Antibody substitutions against a Paenibacillus athensensis protein

The target was the Rv2525c-like glycoside hydrolase-like domain-containing protein of Paenibacillus athensensis.

Target sequence, possibly a single domain: MRMAVGLDSSVNLERVIKQIVQEGYHFAGRYYCQTDHPKLLTPSEARAISAAGVYIVALWKNGYPSSSGYFTYHTGLEDAQMAYNYAKMIIGQPAATPIYFAVDYDAPLEDARGCISEYFRGIVEGIKAATERHGVQYDIGIYGSASVCETVMNQFTDITYAWLSASPGWSDSREFEKWNLKQGPGTTVSGIDIETVVSNGNGGGFKIG

Starting antibody Fv, with heavy (HC) and light (LC) chains each numbered sequentially: VH: QVQLQESGAEVMKPGASVKISCKATGYRFIAMTSEWVKQRPGHGLEWIGEIFLGSGKTYYNEKFKGKATFTADTSSNTAYMQLSSLTSEDSAVYYCARSLVVLSYWGQGTTLTVSS VL: DIELTQSPATLSVTPGDSVSLSCRASQSVSFLLHWYQQKSHESPRLLIKYYKFLESGIPSRFSGSGSGTDFTLSINSVETEDFGMYFCQQQYKAQTTFGGGTKLEIK

Computed backbone of the complex, before any changes:
């Protein structure tokens, strides 16, 4: 398996994309969300990243997916539809590429089997409904601990991409081998804080244009 | 949190064109659509189509293709619908609505009367 | 196009009665059905999304149920402010459609 190195960023990369390429990053994880938040991937930025030969990996992270209260079936339905609409109608994300959905805390197994599974049931159904409505298919990924990714992917065959968080202090004794992306240590590029990311060669990156 | 103000009532002759505006104030959501709905007296609601405000991409009900044209001015947070080649069948109340996933926010309606 | 048939067309009730309004789809719309209220001389207002989830600020006397092709809006103990038109909407197909409406009136 050949590993590829990329990054994820909560900051617009347009002005630093040349340095990102010079430092050997092949893909950039960027955010979708419902508001004009500084982390939001913009169409202009997506064009600049793609023109530089760097792939984009889309991560939906809206509100605070950092505690059990966020995760409900209803929220999953709405997150799926909003992420789909942004991907297709705003960014132009190509078919058959994933949108990752974030579980941004060290969730216990009861949450993974409970509220988080209900949320991803909503995601799966919401993406299917949006596909029926608009005709473009996107794959579904999950970002989180190895335990959460394994638990949810075992429940839903429609979830085919895993992005492992490397957050300090998260406990995970399982050996989970089905990851596509794995978050590494933080560093900077031209004064912008980023997290490094390793791909197994199939992280689901895309280009537009 | 989002309020929609439509332009005022219009009285038009057959064959003319009219442009209805819908200005939003309050919270701004980047992925929000502007939707348009027709309601004739004694009839239900009829979806005309939508425009994605962030990209300008449009979707039209097949019945209204060639009749309705959507535009938007993102700097003023205003959406527009132009109706062309007006006939008496176009006499209706026209609502704008804004949506992230469902039609949560509605304008007050614009009454259009087309008479010879 | 997916046709939504609402019944009854008119429902005459006394305040305090409990009522059910029907919306039937010509084909499955899964759970992508929403309910709107329109009072006289007002714009439509979203009541229920995804057939059963109340919109914020909607009184708990409203509820929704059903699935697939058959959906019901229920009002437990109708209040005078509830009179008006009720519309269902499907969002399953790109060409969204509304039902013909049910008028809830005092009598």
């Amino acid at each position: 398996m050949r590993m590829a190195v990329g990054l994820d960023s909560s900051v617009n990369l347009e002005r630093v994309i040349k340095q990102i390429v010079q430092e050997g990053y092949h893909f950039a994880g960027r955010y979708y969300c419902q508001t004009d938040h500084p982390k939001l991937l913009t169409p202009s930025e997506a064009r600049a990243i793609s023109a530089a030969g760097v792939y984009i990996v889309a991560l939906w992270k809206n509100g605070y997916p950092s505690s059990s209260g966020y995760f409900t079936y209803h929220t999953g339905l709405e997150d799926a539809q909003m992420a789909y609409n942004y991907a297709k109608m705003i960014i132009g994300q190509p078919a058959a590429t994933p949108i990752y959905f974030a579980v941004d805390y060290d969730a216990p197994l009861e949450d993974a089997r409970g509220c988080i599974s209900e949320y991803f049931r909503g995601i799966v159904e919401g993406i299917k409904a949006a596909t029926e409505r608009h005709g473009v298919q996107y794959d579904i990924g999950i970002y989180g601990s190895a335990s959460v990714c394994e638990t949810v992917m075992n429940q839903f065959t429609d979830i085919t991409y895993a992005w492992l968080s490397a957050s300090p202090g998260w406990s995970d004794s399982r050996e989970f081998e089905k990851w596509n992306l794995k978050q590494g240590p933080g560093t900077t590029v031209s004064g912008i804080d980023i997290e490094t990311v390793v791909s197994n060669g199939n992280g689901g990156g895309f280009k537009i244009g | 949190q989002v309020q929609l103000q439509e332009s005022g009532a219009e009285v038009m002759k057959p064959g003319a064109s009219v442009k209805i505006s819908c200005k939003a104030t309050g919270y701004r959501f980047i992925a929000m659509t502007s939707e348009w709905v027709k309601q004739r007296p004694g009839h239900g609601l009829e979806w005309i189509g939508e425009i994605f405000l962030g990209s300008g991409k449009t979707y039209y009900n097949e019945k209204f293709k060639g009749k309705a044209t959507f535009t938007a001015d993102t700097s003023s947070n205003t959406a527009y619908m132009q109706l062309s080649s007006l006939t008496s069948e176009d006499s209706a109340v026209y609502y704008c609505a804004r949506s992230l996933v469902v039609l949560s926010y509605w304008g007050q309606g614009t009454t259009l009367t087309v008479s010879s | 196009d997916i046709e939504l048939t609402q019944s009854p067309a008119t429902l005459s009730v006394t305040p305090g009665d409990s009522v059910s309004l029907s919306c039937r789809a010509s084909q499955s719309v899964s759970f992508l059905l929403h309910w709107y209220q329109q009072k006289s001389h007002e714009s439509p207002r979203l009541l229920i999304k995804y057939y059963k989830f109340l919109e914020s600020g909607i009184p708990s006397r409203f509820s929704g149920s059903g699935s697939g092709t058959d959906f019901t809006l229920s009002i437990n103990s109708v209040e005078t402010e509830d009179f008006g038109m009720y519309f269902c909407q499907q969002q399953y197909k790109a060409q969204t459609t509304f039902g013909g409406g049910t008028k809830l009136e005092i009598k």

All structures and binding effects here were computed rather than measured, and may be mistaken.

1. LC F31M made predicted binding weaker than in the starting design, which served as the baseline. In CDR-L1, the first binding loop of the light chain, a rigid aromatic ring gave way to a flexible, sulfur-containing side chain. Neither antibody could be placed reliably on the target, so contacts could not explain the result.

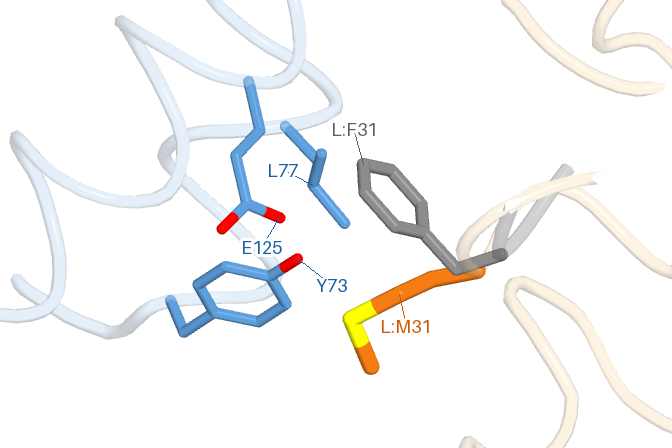
LC F31M near target Y73, L77 and E125, with the old side chain in gray, the new one in orange and target residues in blue. Throughout, dashed lines are the polar contacts of just the one model drawn; some don't hold up in repeat predictions, and the text doesn't count them.

2. HC G54S + LC F31Y was computed to be unfavorable. Serine allows less backbone freedom than the glycine it replaced in CDR-H2, while tyrosine added a hydroxyl to the CDR-L1 ring. The binding geometry remained uncertain, and the two effects could not be separated.

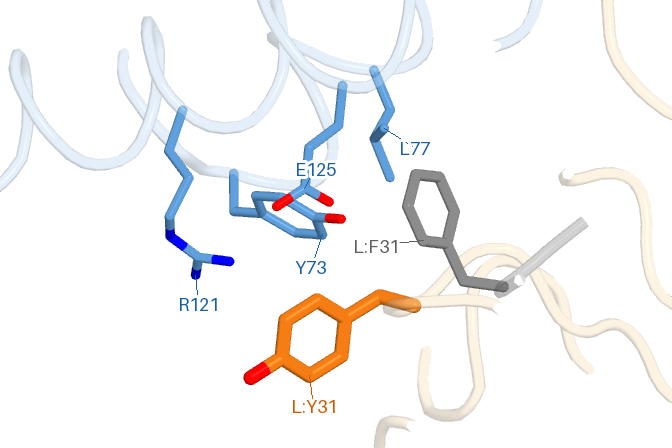
LC F31Y with target Y73, L77, R121 and E125.

3. With LC A94W, computed binding went down. A methyl group in CDR-L3 became a bulky indole, which can bury much surface but needs room to do so. Without a dependable pose, there was no telling whether crowding was responsible.

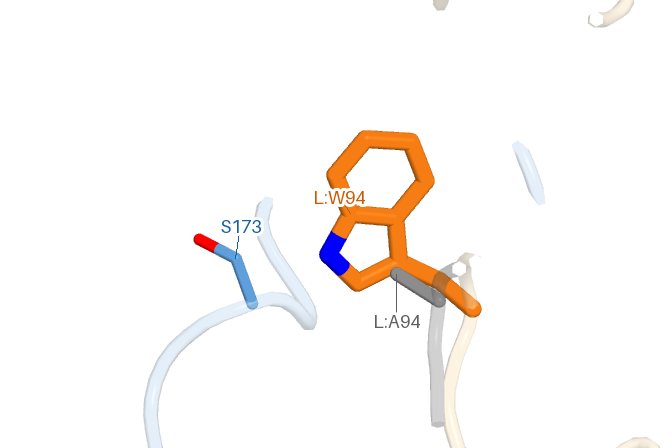
LC A94W near target S173, with the earlier antibody superimposed on the mutant's pose.

4. LC F31K + LC K93E was predicted to impair binding. The pair put a positive charge in place of the CDR-L1 ring and reversed a charge in CDR-L3. The model again settled on no trustworthy arrangement, so neither new charge could be assigned a partner.

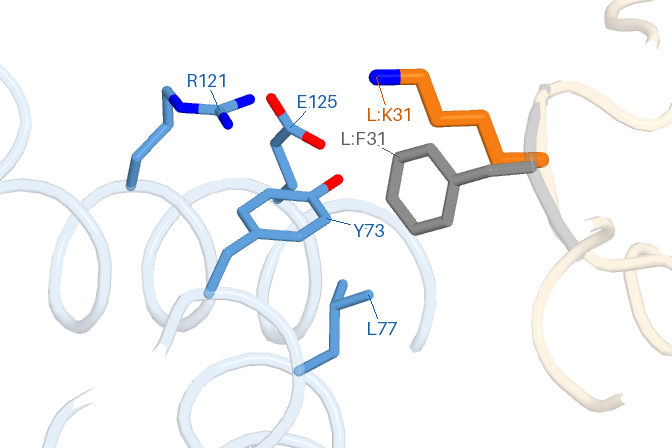
LC F31K alongside target Y73, L77, R121 and E125.

5. HC S55D weakened predicted binding. A neutral hydroxyl in CDR-H2 became a carboxylate, which is more costly to remove from water. That cost might have mattered, but the pose was too uncertain to show it.

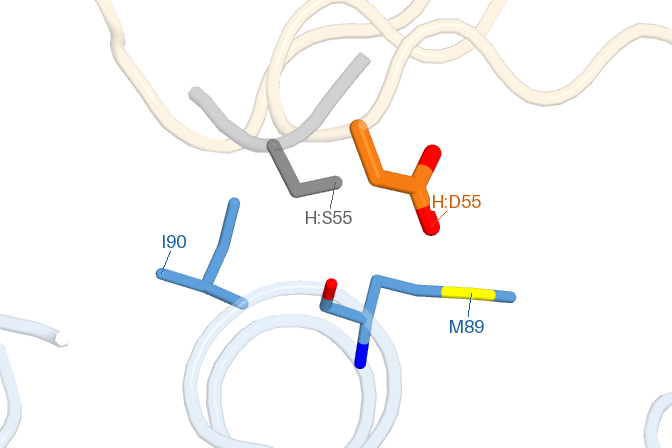
HC S55D with target M89 and I90.

6. The modelled interface deteriorated with LC F53L. Leucine kept this CDR-L2 position hydrophobic while giving up the flat aromatic face. This suggested that shape or size mattered here, although there were no reliable contacts to confirm it.

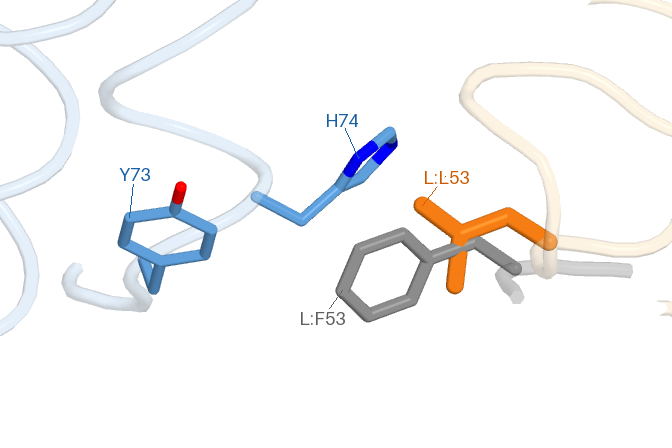
LC F53L beside target Y73 and H74.

7. HC F52V + LC L32H lowered computed binding. The mutant had a smaller hydrophobic residue in CDR-H2 and a more polar residue in CDR-L1. Its placement was unresolved, and neither substitution could be blamed individually. The starting design was still the baseline.

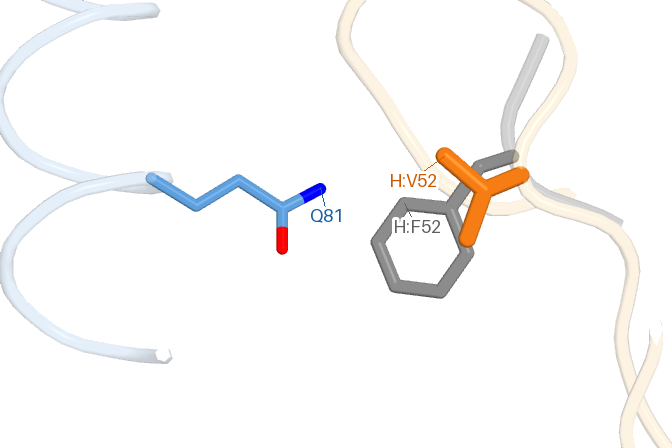
HC F52V near target Q81, with the earlier antibody superimposed on the mutant's pose.

8. HC K57I made predicted binding much stronger. The antibody now adopted a well-defined pose, in which the new CDR-H2 isoleucine rested against M89 on a target helix. A branched hydrocarbon suits the nonpolar side chain of methionine, whereas lysine may have brought an unwelcome positive charge near target K88. That explanation remained an inference, because the lysine had never been reliably placed. This mutant became the baseline.

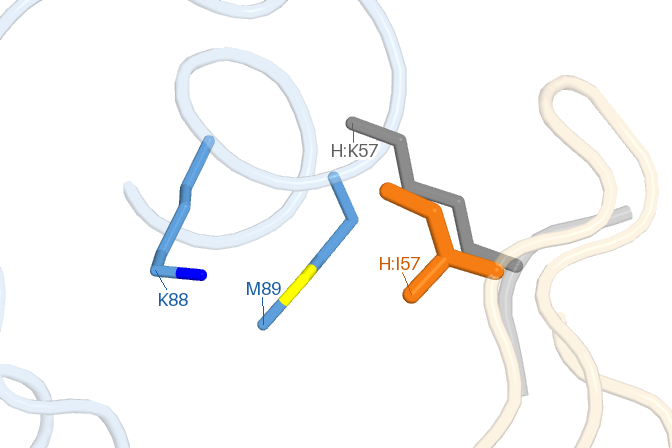
HC K57I with target K88 and M89.

9. The modelled interface improved with HC I30P. In CDR-H1, the isoleucine had touched target D36, P43 and Y86, and its backbone had formed a hydrogen bond to D36. Proline lay against target I90 instead. Nearby, HC Y27 gained a hydrogen bond to the backbone of target Q34, and HC F29 gained packing with target C33 and Q34. In exchange, HC F52 and HC S55 stopped packing against target I90, and LC T96 lost its hydrogen bond to target R133. Proline restricts the backbone, so it may have shaped the loop to present its aromatic neighbors better. It joined HC K57I in the baseline.

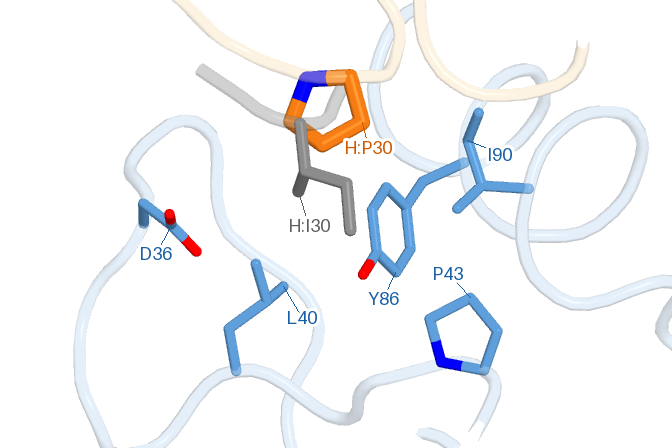
HC I30P among target D36, L40, P43, Y86 and I90.

10. LC K93E, this time alone, was predicted to impair binding. The CDR-L3 lysine had formed a salt bridge with target E132, whereas glutamate only grazed target R133. Loss of the charge pair was the likely cause, and a neighboring arginine apparently offered little compensation. The lysine was kept.

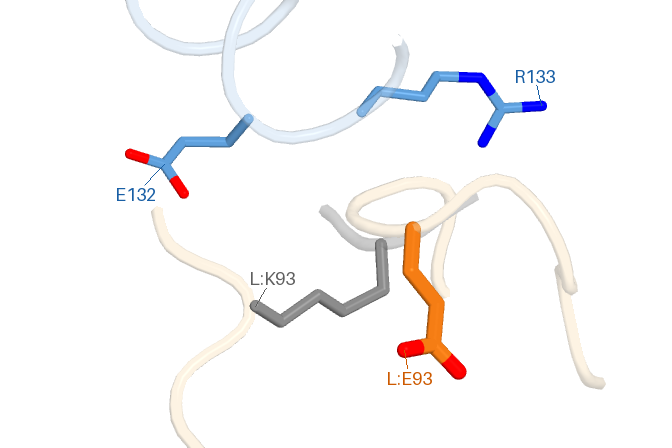
LC K93E with target E132 and R133.

11. HC Y59S left computed binding about the same. The CDR-H2 tyrosine had hydrogen-bonded to target K88 and leaned on target M89 and H134. Serine made no lasting contact with the target, although LC T96 regained its hydrogen bond to target R133. Either that bond offset the loss or the tyrosine contributed less than its contacts suggested. The baseline did not change.

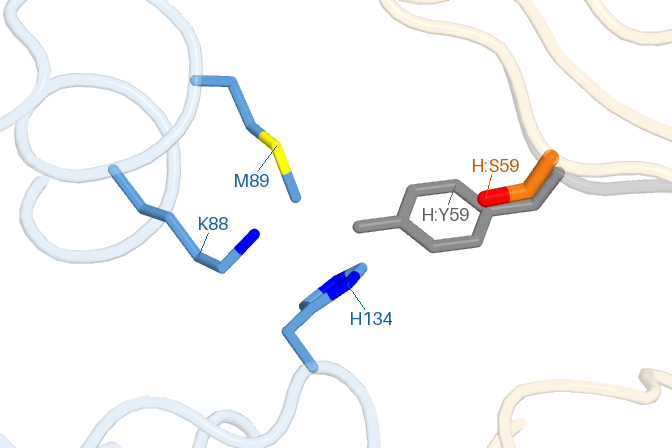
HC Y59S near target K88, M89 and H134.

12. HC S99L was computed to be strongly unfavorable. Neither residue at this CDR-H3 position engaged the target consistently, but contacts shifted in CDR-H1. HC P30 picked up target T35, D36 and L40, while HC Y27 lost its bond to the target Q34 backbone and HC F29 lost target C33 and L40. The larger leucine may have disturbed packing within the antibody, although the contacts alone did not explain so large a drop. Serine was retained.

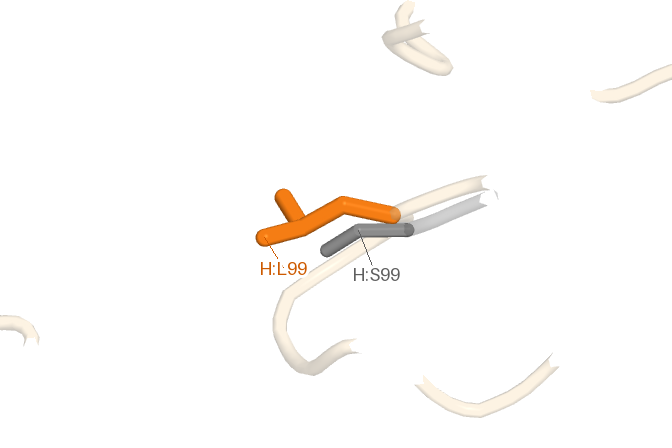
HC S99L, with no target residue near enough to be drawn.

13. Predicted binding was essentially unchanged by HC F29Y + LC Y92L. Like the phenylalanine before it, HC Y29 packed against target C33, Q34, T35 and Y86, but it traded contact with target L40 for a hydrogen bond to the C33 backbone. LC L92 preserved the packing that tyrosine had made with target E132, and HC P30 gained contact with target Y86. Both replacements seemed to fill much the same roles as before, though opposing effects could have cancelled. Neither was carried forward.

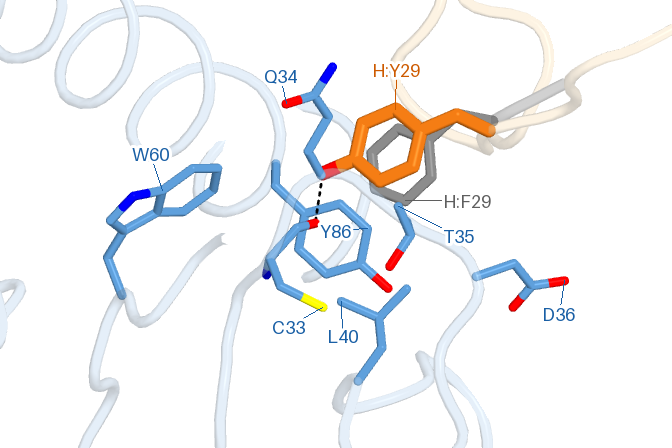
HC F29Y among target C33, Q34, T35, D36, L40, W60 and Y86.

14. HC Y59H + LC Y50E was computed to be roughly neutral. Histidine kept the contact with target M89 but not those with K88 and H134. In CDR-L2, LC Y50 had lain against target H74, L77 and E78 and hydrogen-bonded to E78 and Q81. Glutamate formed hydrogen bonds to target H74 and Q81, perhaps compensating for the lost packing and for its negative charge close to target E78. The CDR-H1 contacts shifted as they had with HC S99L, which suggested that this shift alone had not caused that mutant's decline. The baseline stayed as it was.

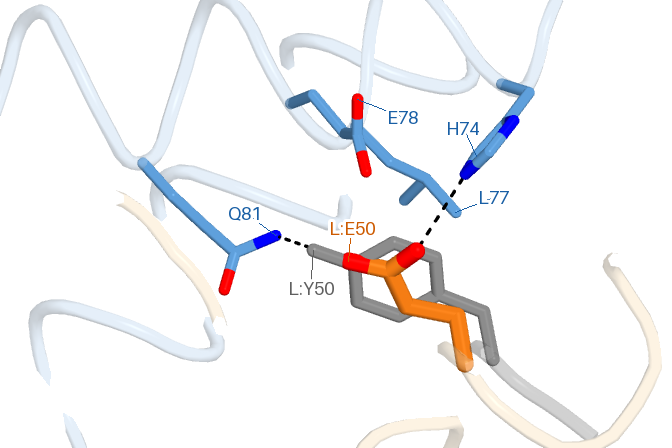
LC Y50E with target H74, L77, E78 and Q81.

15. With HC F52L, the modelled interface deteriorated sharply. The CDR-H2 phenylalanine had rested on target N85 and M89, and with leucine the antibody no longer had a reliable pose. The broad, flat ring probably provided a fit against this helix that a branched side chain could not reproduce, despite also being hydrophobic. Phenylalanine stayed.

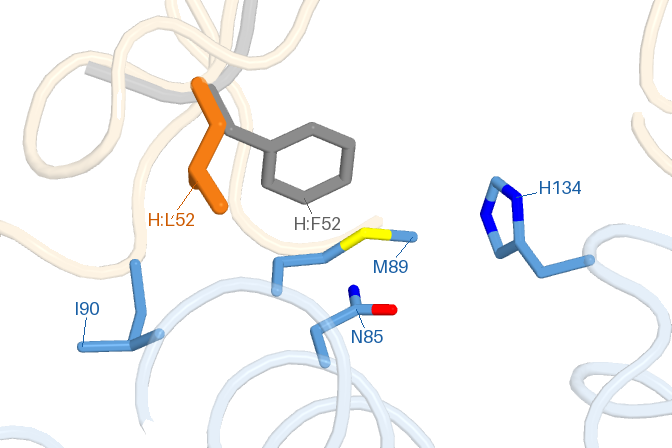
HC F52L near target N85, M89, I90 and H134, with the mutant superimposed on the baseline's pose.

16. LC Y50V made predicted binding much weaker. The tyrosine's packing and hydrogen bonds along the target helix from H74 to Q81 gave way to an uncertain placement of the whole antibody. Glutamate had been tolerated here alongside HC Y59H, so an aromatic ring did not appear essential. More plausibly, the position needed reach and a hydrogen-bonding group, which tyrosine and glutamate offer and valine lacks. The substitution was dropped.

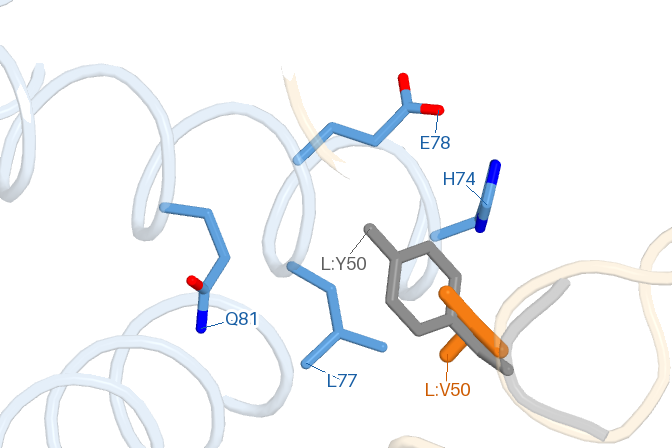
LC Y50V with target H74, L77, E78 and Q81.

17. Computed binding went up with LC F31V + LC L32M. In CDR-L1, phenylalanine had touched target L77, E125 and A129, of which valine kept only L77. Methionine preserved the leucine's contact with target A129 and also reached target Q81. New packing appeared between HC F52 and target H134, LC Y50 and target Q81, and LC Y92 and target A129. Meanwhile, HC F29 lost target C33, LC Y50 lost its hydrogen bond to target E78, and the LC Q91 backbone lost its bond to target R133. A smaller residue beside a longer, flexible one may have let the antibody settle better against the helices, but neither substitution was tested alone. Both entered the baseline.

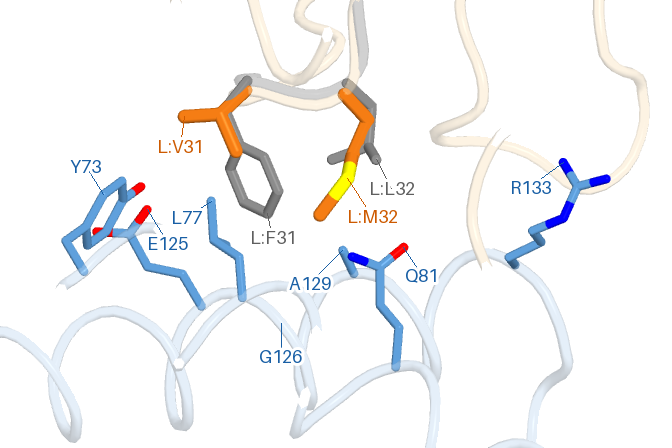
LC F31V + LC L32M among target Y73, L77, Q81, E125, G126, A129 and R133.

The best design overall carried HC I30P + HC K57I + LC F31V + LC L32M. Its predicted binding was much stronger than that of the starting antibody, and its interface was modelled with confidence.

Final sequence: VH: QVQLQESGAEVMKPGASVKISCKATGYRFPAMTSEWVKQRPGHGLEWIGEIFLGSGITYYNEKFKGKATFTADTSSNTAYMQLSSLTSEDSAVYYCARSLVVLSYWGQGTTLTVSS VL: DIELTQSPATLSVTPGDSVSLSCRASQSVSVMLHWYQQKSHESPRLLIKYYKFLESGIPSRFSGSGSGTDFTLSINSVETEDFGMYFCQQQYKAQTTFGGGTKLEIK

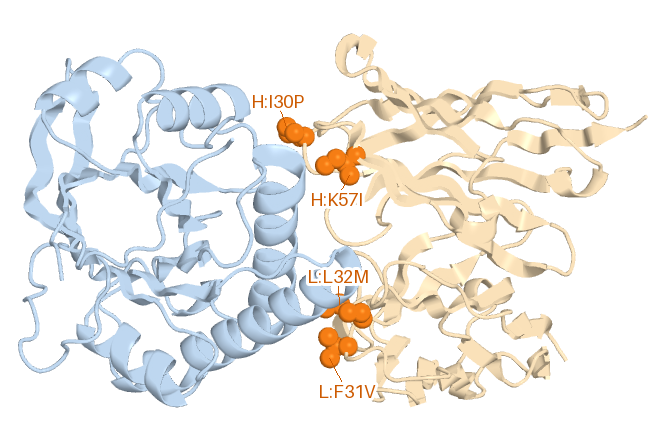
The whole final complex, with the target in pale blue, the antibody in pale orange and the side chains that differ from the start as orange spheres.

Taken together, the predictions favored hydrophobic packing around target M89. Isoleucine at HC 57 gave the largest predicted gain, and the phenylalanine at HC 52 could not be replaced by leucine. The nearby HC Y59 was more forgiving, despite its several contacts. Toward the target loop around Q34, the favored arrangement had proline at HC 30, a hydrogen bond from HC Y27 and an aromatic ring at HC 29. HC L100 and HC V101 added packing around target M82 in the final model, although neither was varied.

On the light chain, the predictions favored a long, hydrogen-bonding side chain at LC 50, facing target H74 and Q81, and a positive charge at LC 93, facing target E132. Valine at LC 31 and methionine at LC 32 were favored as a pair against target L77, Q81 and A129. Salt bridges from LC K49 to target E78 and from HC E50 to target R133 also matched the target's charges, but their importance went untested.

The changes to avoid, by these predictions, were removing the ring at HC 52, placing a short nonpolar residue at LC 50, reversing the charge at LC 93, and adding bulk at HC 99, where the small serine was preferred even without a steady contact with the target.